What a nanobody needs to hold a streptococcal universal stress protein

The most distinctive feature of this site is a tyrosine. It sits at the start of a helix, just after a short loop, and offers a nanobody a broad aromatic face with acidic residues nearby. The target is the universal stress protein of Streptococcus halichoeri, and the sequence used here may be one domain of it.

Target: MTQHYQRIMVAIDGSYESELAVEKAINVALRNQACLLLTHIIDVHAYQNEGGAVSDYVFDRQEQESADVLAYFENQAKLKGLTNIKKIIEIGNPKTLLAKDIPLKEEVDLIMVGATGLNTFERLIIGSTSEYLLRHAKVDMLVVRDKTKTI

Starting nanobody: QVQLVESGGGVVQTGDSLMLSCTVSGHISRSGALGWFRQTPRKQREFVAAIRWSIGLVIYGNSVKGRFTVSRDNAKNMVYLRMNSLKPEDTAVYFCAVNNDTGLKYRNPEEYDYWGQGTQVTVSS

Here is the predicted structure of the unmutated complex.
């Protein structure tokens, strides 16, 4: 049987749909015997809009909080039998880091993300990061949706 | 709008157990978190624990890890903090709080928009 994916990146932003994406990514990585890259980007733009200067202290705290969550998902993956796991936390622009920089550096061949930003009535709306990835990523992509999110 | 009411505080002795309750009125986002914080006079609020609503992940502060546990009762819309092996250093006002826009931000009290009034826990020697 030919293995289709070898290095799968899942993007985690703390939303419910991104956490569903992690659960699916663990299963996909198991079936493919792939490396799973648990990835979170600390978005500098989001912190610039919080009404003031953003300090290194704020980024250090966010890195620790991100590490706690990635360690949780790493443990969940290990309990399911996946051992080839890498955790990535980077500070920067999520769109360019996820679409280009990290996939090139890590030789990612599948990007998995949650659909985000569904705003009331339009459940087919995709978040801006996921939309950017669809337009600019050079590798296969899987968008995970909350099947319970309806009208 | 979320309203929070803590209960179960009191005076106990070193080594005792105590369970605090947080009754939640209103909606907690699936991306949200409920946090427990504590405060002694003239100090900033200290992070005790948080539960991430979507997955039930509980994170504990270092000073309480292994002694405190968080659980929730979805039917009653309540969250519990069970405090075991209490020490005099655990004496504080305990607050529950909700952040409905959390992502990965759960340790900083400034990220929480809704707060209870607090319940006093006093641990005597």
């Amino acid at each position: 049987m030919t293995q289709h994916y070898q290095r799968i990146m899942v993007a985690i932003d703390g939303s419910y749909e991104s956490e569903l994406a992690v659960e699916k990514a663990i299963n996909v990585a198991l079936r493919n015997q792939a490396c799973l890259l648990l990835t979170h980007i600390i978005d500098v733009h989001a912190y610039q809009n919080e009404g003031g200067a953003v300090s290194d202290y704020v980024f250090d705290r966010q890195e620790q909080e991100s590490a706690d969550v990635l360690a949780y998902f790493e443990n969940q993956a290990k309990l399911k039998g996946l051992t080839n796991i890498k955790k990535i936390i980077e500070i920067g622009n999520p769109k360019t880091l996820l679409a280009k920089d990290i996939p090139l550096k890590e030789e990612v061949d599948l990007i998995m993300v949650g659909a985000t930003g569904l705003n009331t009535f339009e459940r087919l709306i995709i978040g801006s990061t996921s939309e950017y990835l669809l337009r600019h990523a050079k590798v296969d992509m899987l968008v995970v949706r909350d099947k319970t999110k309806t009208i | 709008q979320v309203q929070l009411v803590e209960s179960g505080g009191g005076v106990v002795q070193t080594g005792d157990s105590l369970m605090l309750s947080c009754t939640v009125s209103g909606h907690i986002s699936r991306s949200g978190a409920l946090g427990w914080f504590r405060q002694t006079p003239r100090k900033q609020r200290e992070f005790v624990a948080a539960i991430r609503w979507s997955i039930g992940l509980v994170i504990y502060g270092n000073s309480v890890k292994g002694r405190f546990t968080v659980s929730r009762d979805n039917a009653k819309n309540m969250v519990y903090l069970r405090m075991n092996s209490l020490k005099p250093e655990d004496t504080a006002v305990y607050f529950c709080a909700v952040n409905n826009d959390t992502g990965l931000k759960y340790r900083n009290p400034e990220e929480y928009d809704y707060w209870g009034q607090g319940t006093q826990v006093t641990v005597s020697s």

Both chains are numbered sequentially, so the nanobody numbers are not a standard antibody scheme. Structures and binding effects alike are computed here, not measured.

That tyrosine is the target's Tyr16. In the starting model, the binder's CDR1 residue Arg30 packs on it, forms a salt bridge with the target's Asp146 and hydrogen-bonds to Thr148. In CDR2, Arg52 pairs with the target's Glu19, while Ile55 and Leu57 cover Tyr72 and its neighbors. In CDR3, Leu104 fills a pocket lined by Asp13, Gly14, His40 and Val69, and Tyr106 and Arg107 reach the acidic pair Glu65 and Asp68. Each variant below is compared with the best design so far.

The first variant carries p.Lys105Asp, in CDR3. p.Lys105Asp and predicted binding to the target: sharply downward. The mutation is not kept. Lys105 only grazes the target's Gln62 and Glu65, and the model of the variant is too uncertain to show what Asp105 does. A likely reason is charge: an acid replaces a base close to Glu65, which is itself acidic.

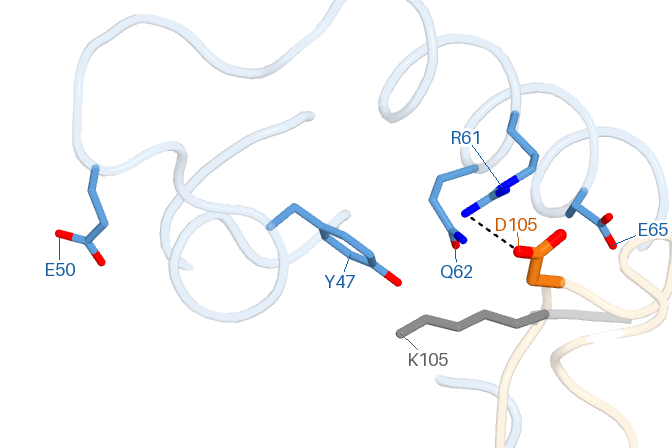
The binder's p.Lys105Asp, with the old side chain in gray, the new one in orange and target residues including Gln62 and Glu65 in blue. The close-ups each come from a single predicted structure, whose polar contacts are dashed; only those that persist from model to model count as bonds in the text.

Next come p.Arg30Met in CDR1 and p.Tyr106Leu in CDR3. The thing to know about this pair is that it is predicted to weaken the interaction with the target, so neither mutation is kept. Arg30 had its contacts with Tyr16, Asp146 and Thr148; Tyr106 packed on Glu65 and Asp68 and hydrogen-bonded to Asp68. The new contacts can't be read reliably. Methionine has no charge to offer Asp146, which may contribute, but the two mutations are not separated.

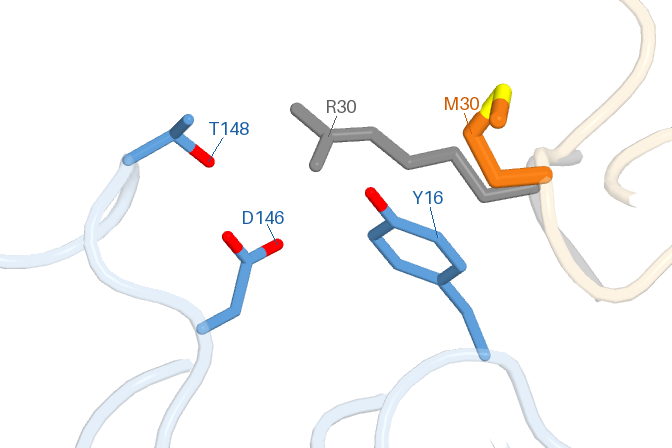
The binder's p.Arg30Met beside the target's Tyr16, Asp146 and Thr148.

Two CDR2 mutations follow, p.Ser54Asp and p.Leu57Phe. Against the best design so far, they are predicted to leave the binder about the same, and they are not carried forward. Ser54 packed on the target's Tyr16 and hydrogen-bonded to Glu19; Asp54 loses that bond and merely brushes Tyr16. Phe57 keeps Val69 and Tyr72 and adds Asp68. Elsewhere, Ser31 and Arg52 lose hydrogen bonds to the target's backbone. Perhaps the larger ring at 57 offsets the poor match of Asp54 with Glu19, another acid.

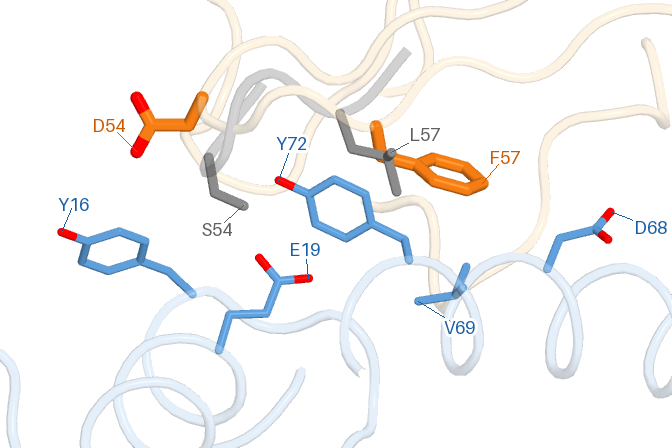
The binder's p.Ser54Asp and p.Leu57Phe near the target's Tyr16, Glu19, Asp68, Val69 and Tyr72.

The next variant stays in CDR2 with p.Arg52Lys, p.Ile55Tyr and p.Ile59Phe. Predicted call: reduced binding, and all three are dropped. Arg52 had hydrogen-bonded to the backbone of the target's Gly14 and paired with Glu19; Ile55 packed on Glu19, Tyr72 and Phe73; Ile59 had only a marginal touch on Asp68. The variant's interface is not modelled clearly enough to compare. Lysine keeps arginine's positive charge, so lost charge is not an obvious explanation, and the cause stays open.

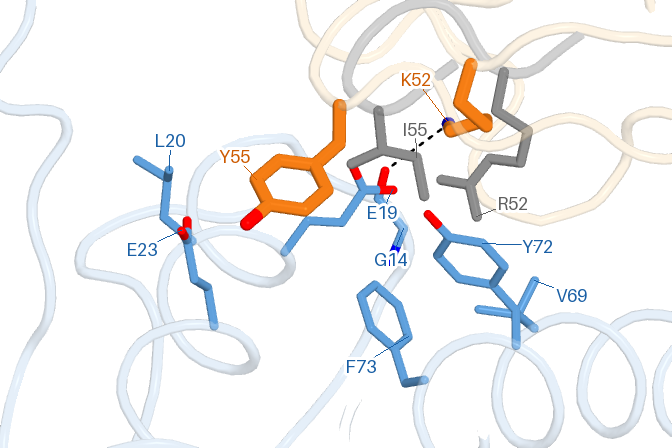
The binder's p.Arg52Lys and p.Ile55Tyr near target residues including Gly14, Glu19, Tyr72 and Phe73.

Now p.Ser54Leu, p.Leu104Tyr and p.Arg107Glu are made together. The three mutations and predicted binding to the target: strongly downward. None is kept. Arg107 had formed a salt bridge with the target's Asp68, packed on Glu65 and hydrogen-bonded to it through its own backbone. The new arrangement is unresolved, but Glu107 would put a negative charge where the target is already acidic, a plausible part of the loss.

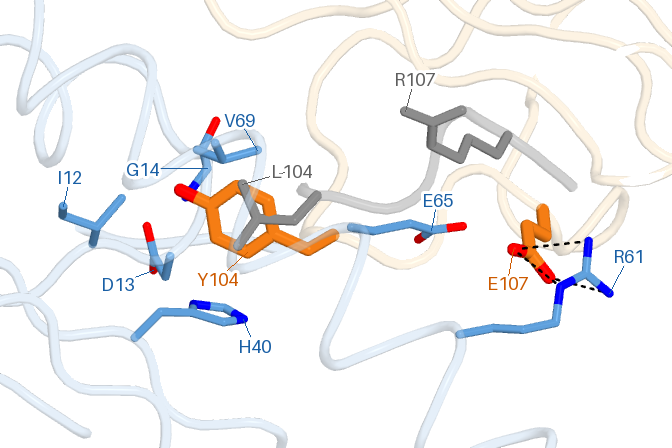
The binder's p.Leu104Tyr and p.Arg107Glu near target residues including Asp13, His40, Glu65 and Val69.

The next variant combines p.Arg30Lys in CDR1 with p.Thr102Ala in CDR3. The thing to know about this pair is that it is predicted to strengthen the interaction with the target. Both mutations are carried forward. Lys30 reproduces Arg30's modelled contacts: packing on Tyr16, the salt bridge with Asp146 and the hydrogen bond to Thr148. Position 102 has no steady contact before or after. The contacts therefore don't explain the gain, and it can't be assigned to either mutation.

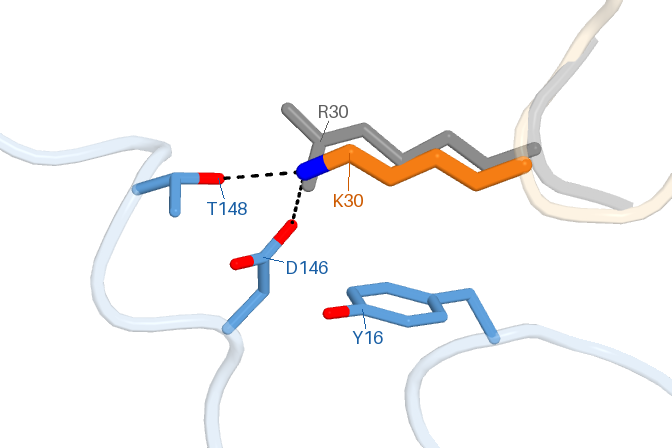
The binder's p.Arg30Lys beside the target's Tyr16, Asp146 and Thr148.

On that design, p.Val58Pro in CDR2 is paired with p.Asp101Gly in CDR3. Against the best design so far, the variant is predicted to be a poorer binder, and both mutations are dropped. Pro58 gains packing on the target's Tyr72, where Val58 had no steady contact. Gly101 keeps a faint touch on Leu118 but loses the one on Asn119. Meanwhile Tyr106 gives up its hydrogen bonds to Glu65 and Asp68 and shifts onto Val69. Those lost polar contacts may outweigh the new packing.

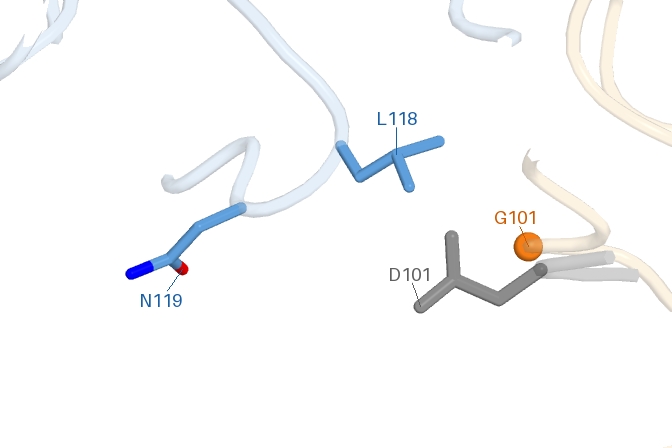
The binder's p.Asp101Gly near the target's Leu118 and Asn119.

Next, p.Lys30Thr joins p.Leu104Phe and p.Tyr106Phe. Predicted call: enhanced binding, and all three are carried forward. Thr30 still packs on the target's Tyr16 but loses the links to Asp146 and Thr148. Phe104 keeps Leu104's contacts with Asp13, Gly14, His40, Ser66 and Val69 and adds Ile12. Phe106 gives up the hydrogen bond to Asp68, keeps its backbone bond to Glu65 and packs on Val69. The larger aromatic side chain at 104 probably helps to fill the pocket, though the trio is not separated.

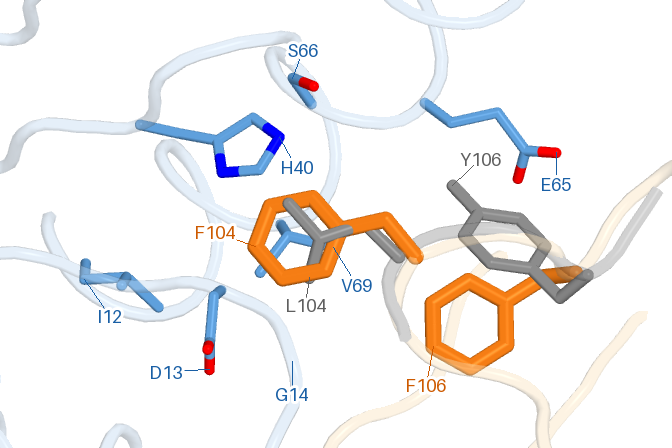
The binder's p.Leu104Phe and p.Tyr106Phe near target residues including Ile12, His40, Glu65 and Val69.

The next variant has one mutation, p.Arg107Phe. p.Arg107Phe and predicted binding to the target: steeply downward. It is not kept. Phe107 packs on the target's Val58, Arg61 and Glu65, but the salt bridge with Asp68 and the backbone hydrogen bond to Glu65 are gone. New contacts by Ser54, Ile55 and Phe104 don't rescue it. The likely lesson is that a neutral ring can't replace a positive charge facing Asp68.

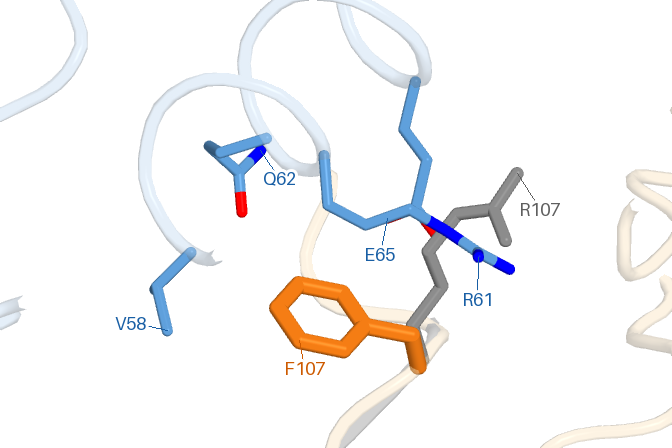
The binder's p.Arg107Phe near the target's Val58, Arg61, Gln62 and Glu65, with the old binder laid onto the new pose.

Then come p.Ser31Arg, p.Phe106Arg and p.Arg107Tyr. The thing to know about this trio is that it is predicted to weaken the interaction with the target greatly; none is kept. Ser31 lightly touched Gly14, Ser15 and Tyr16, while Phe106 packed on Val69. The variant's contacts are too uncertain to use. Tyr107 is neutral, so losing the charge opposite Asp68 may matter again, but the other two changes could contribute.

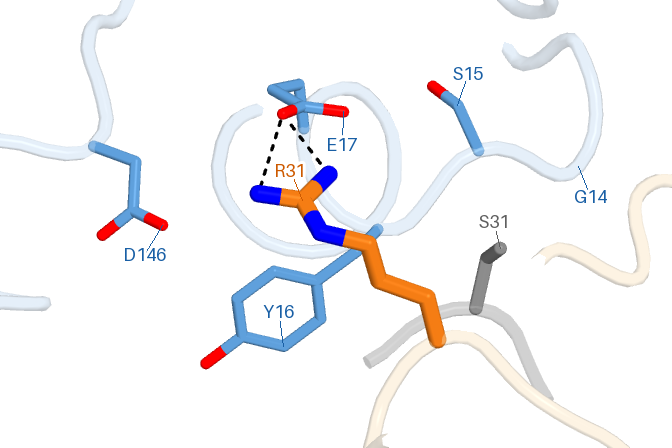
The binder's p.Ser31Arg near target residues including Gly14, Ser15, Tyr16 and Asp146.

The next pair is p.Phe104Tyr and p.Arg107Leu. Against the best design so far, it is predicted to leave a poorer binder, and neither mutation is kept. Tyr104 gains a hydrogen bond to the target's Glu19 but loses His40 and Ser66. Leu107 keeps the backbone bond to Glu65 and adds Arg61, yet has no salt bridge with Asp68. Leucine's lack of charge is a reasonable suspect, although the pair is not separated.

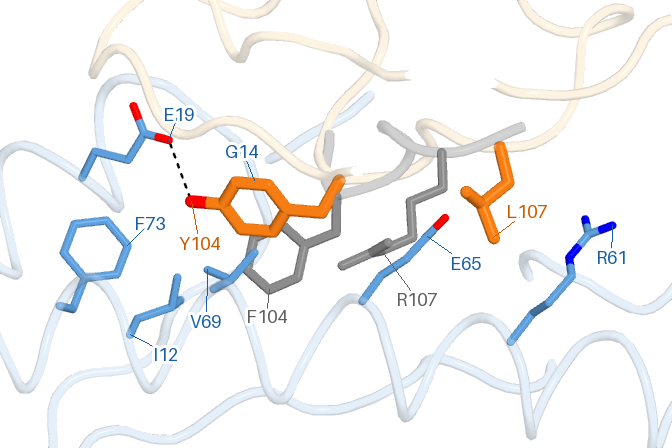
The binder's p.Phe104Tyr and p.Arg107Leu near target residues including Ile12, Glu19, Arg61 and Glu65.

Next are p.Ser54Leu, p.Leu57Ile and p.Phe104Ser. Predicted call: much reduced binding, so all three are dropped. Ser54 had packed on Tyr16, Leu57 on Val69, Tyr72 and Phe73, and Phe104 in its pocket. No dependable new contacts emerge. Serine is small and polar, so it probably fills that pocket poorly, but the shares of the three can't be told apart.

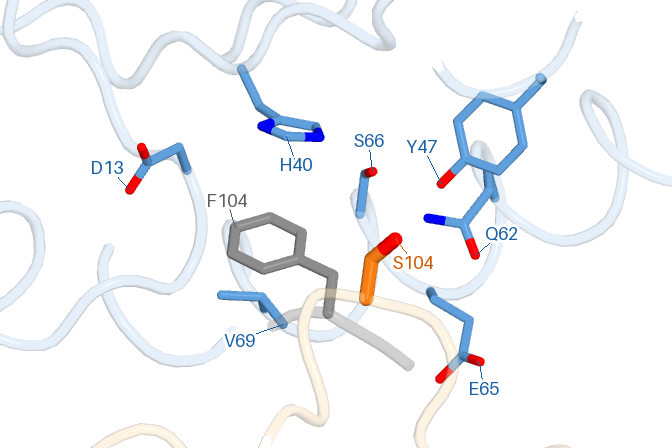
The binder's p.Phe104Ser near target residues including Asp13, His40, Ser66 and Val69, with the variant laid onto the earlier design's pose.

Now p.Arg52Ser and p.Gly56Ser in CDR2 meet p.Gly103Ile in CDR3. The three mutations and predicted binding to the target: far downward. None is kept. Ser52 has no steady contact, so the hydrogen bond to Gly14's backbone and the salt bridge with Glu19 disappear. Ser56 still only skims Tyr72, while Ile103 gains packing on Gly14. Serine's lack of charge beside Glu19 is the clearest candidate, but not an isolated cause.

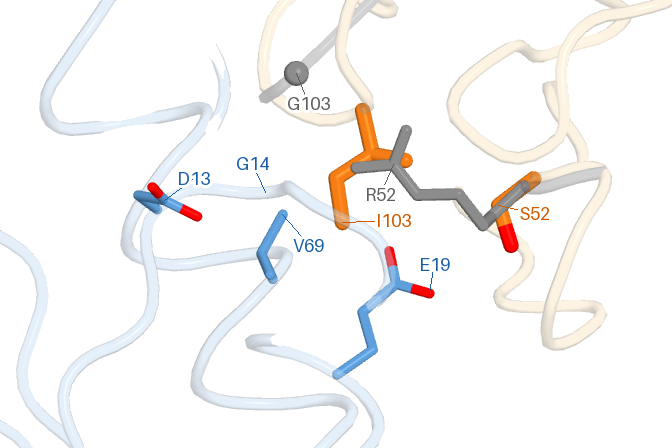
The binder's p.Arg52Ser and p.Gly103Ile near the target's Asp13, Gly14, Glu19 and Val69.

The next variant has p.Thr30Val, p.Ser54Pro and p.Phe106Trp. The thing to know about this trio is that it is predicted to weaken the interaction with the target severely, and none is carried forward. Thr30 and Ser54 had both packed on Tyr16, and Phe106 on Val69. The resulting interface can't be modelled with confidence. Tryptophan is bulkier than phenylalanine and may fit less well, but nothing here singles it out.

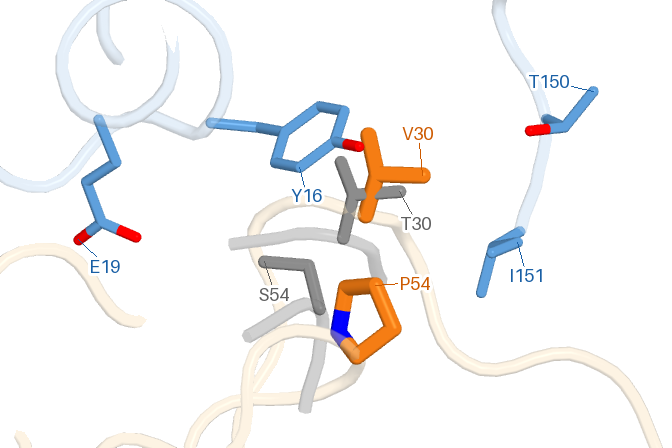
The binder's p.Thr30Val and p.Ser54Pro near target residues including Tyr16 and Glu19.

Position 30 returns alone in p.Thr30Lys. Against the best design so far, it is predicted to leave a better binder, and it is carried forward. Lys30 keeps the packing on Tyr16 and restores the salt bridge with Asp146 and the hydrogen bond to Thr148. Ser31 also settles against Ser15. With no other mutation present, the gain belongs to this one, probably through its positive charge near Asp146.

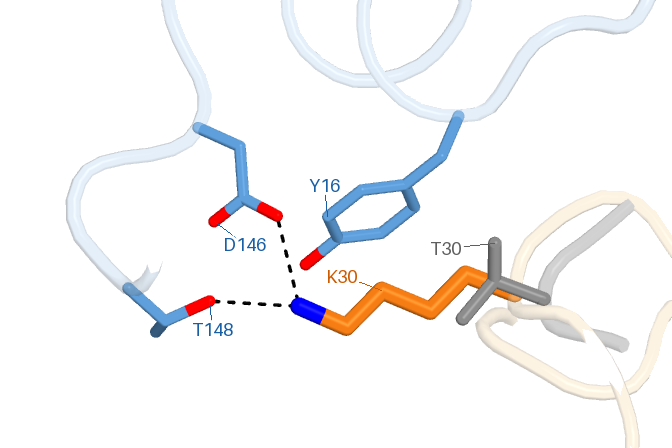
The binder's p.Thr30Lys beside the target's Tyr16, Asp146 and Thr148.

With Lys30 in place, p.Arg107Phe is tried again. Predicted call: much reduced binding, and it is not kept. Phe107 packs on the target's Arg61 and Glu65 but again loses the salt bridge with Asp68 and the backbone bond to Glu65. Ser31, Ser54 and Ile55 pick up contacts, without compensating. The same inference holds: the missing positive charge is costly.

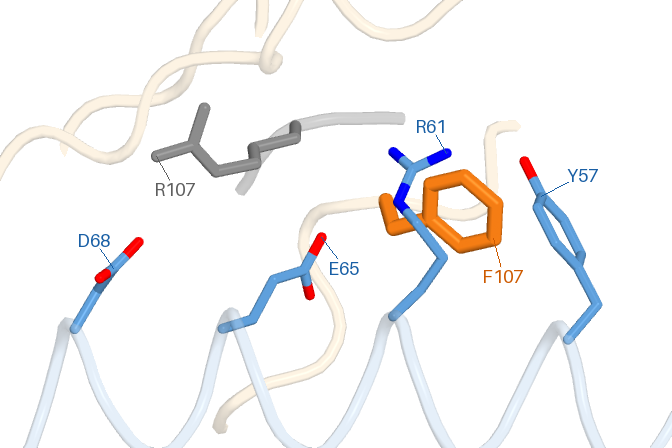
The binder's p.Arg107Phe near the target's Tyr57, Arg61, Glu65 and Asp68.

Another variant joins p.Ser31Asp, p.Phe104Leu and p.Arg107Phe. The trio and predicted binding to the target: downward. None is kept. Asp31 gains a hydrogen bond to Tyr16's backbone. Leu104 loses Ile12 and Ser66, though its backbone now bonds to Gln62. Phe107 packs on Val58, Arg61, Gln62 and Glu65 without the salt bridge to Asp68. That repeated loss of charge is the likeliest drag, though the other two may add to it.

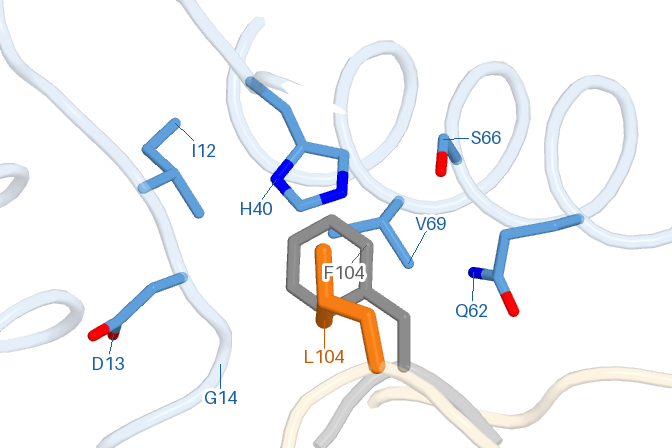
The binder's p.Phe104Leu near target residues including Ile12, His40, Gln62 and Val69.

That ends the run. The overall best is the design that took p.Thr30Lys. Relative to the start, it carries p.Arg30Lys, p.Thr102Ala, p.Leu104Phe and p.Tyr106Phe. It is predicted to bind far better than the start, with moderate confidence in its modelled interface.

Final nanobody: QVQLVESGGGVVQTGDSLMLSCTVSGHISKSGALGWFRQTPRKQREFVAAIRWSIGLVIYGNSVKGRFTVSRDNAKNMVYLRMNSLKPEDTAVYFCAVNNDAGFKFRNPEEYDYWGQGTQVTVSS

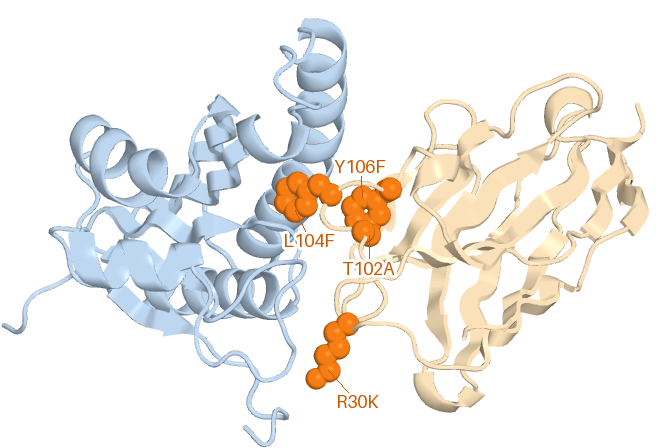
The whole final complex, with the target in pale blue, the binder in pale orange and the side chains that differ from the start as orange spheres.

What does this target want from a binder? The predictions favor positive charge facing its acidic residues. The clearest case is position 107: arginine reaches Asp68 and Glu65, phenylalanine alone fails twice, and every other replacement comes in a losing combination. At position 30, lysine beats threonine in a direct swap, matching Asp146 and Thr148 while resting on Tyr16. Position 105 should not become aspartate. Arg52 is best left alone, since both variants that change it do worse, though always with other mutations.

The pocket around Ile12, Gly14, His40 and Val69 seems to favor a large, nonpolar side chain, and Phe104 is the best found. Phe106, beside Val69, also belongs to the best design. Neither was tested alone, so their separate worth is uncertain. In CDR2, the final model keeps Ile55 and Leu57 against the greasy faces of Tyr72 and Phe73, and a small Ser54 against Tyr16. Phenylalanine at 57 may be tolerated, as may aspartate at 54, since that pair changed little. Above all, the predictions advise against trading a charge pair for extra packing.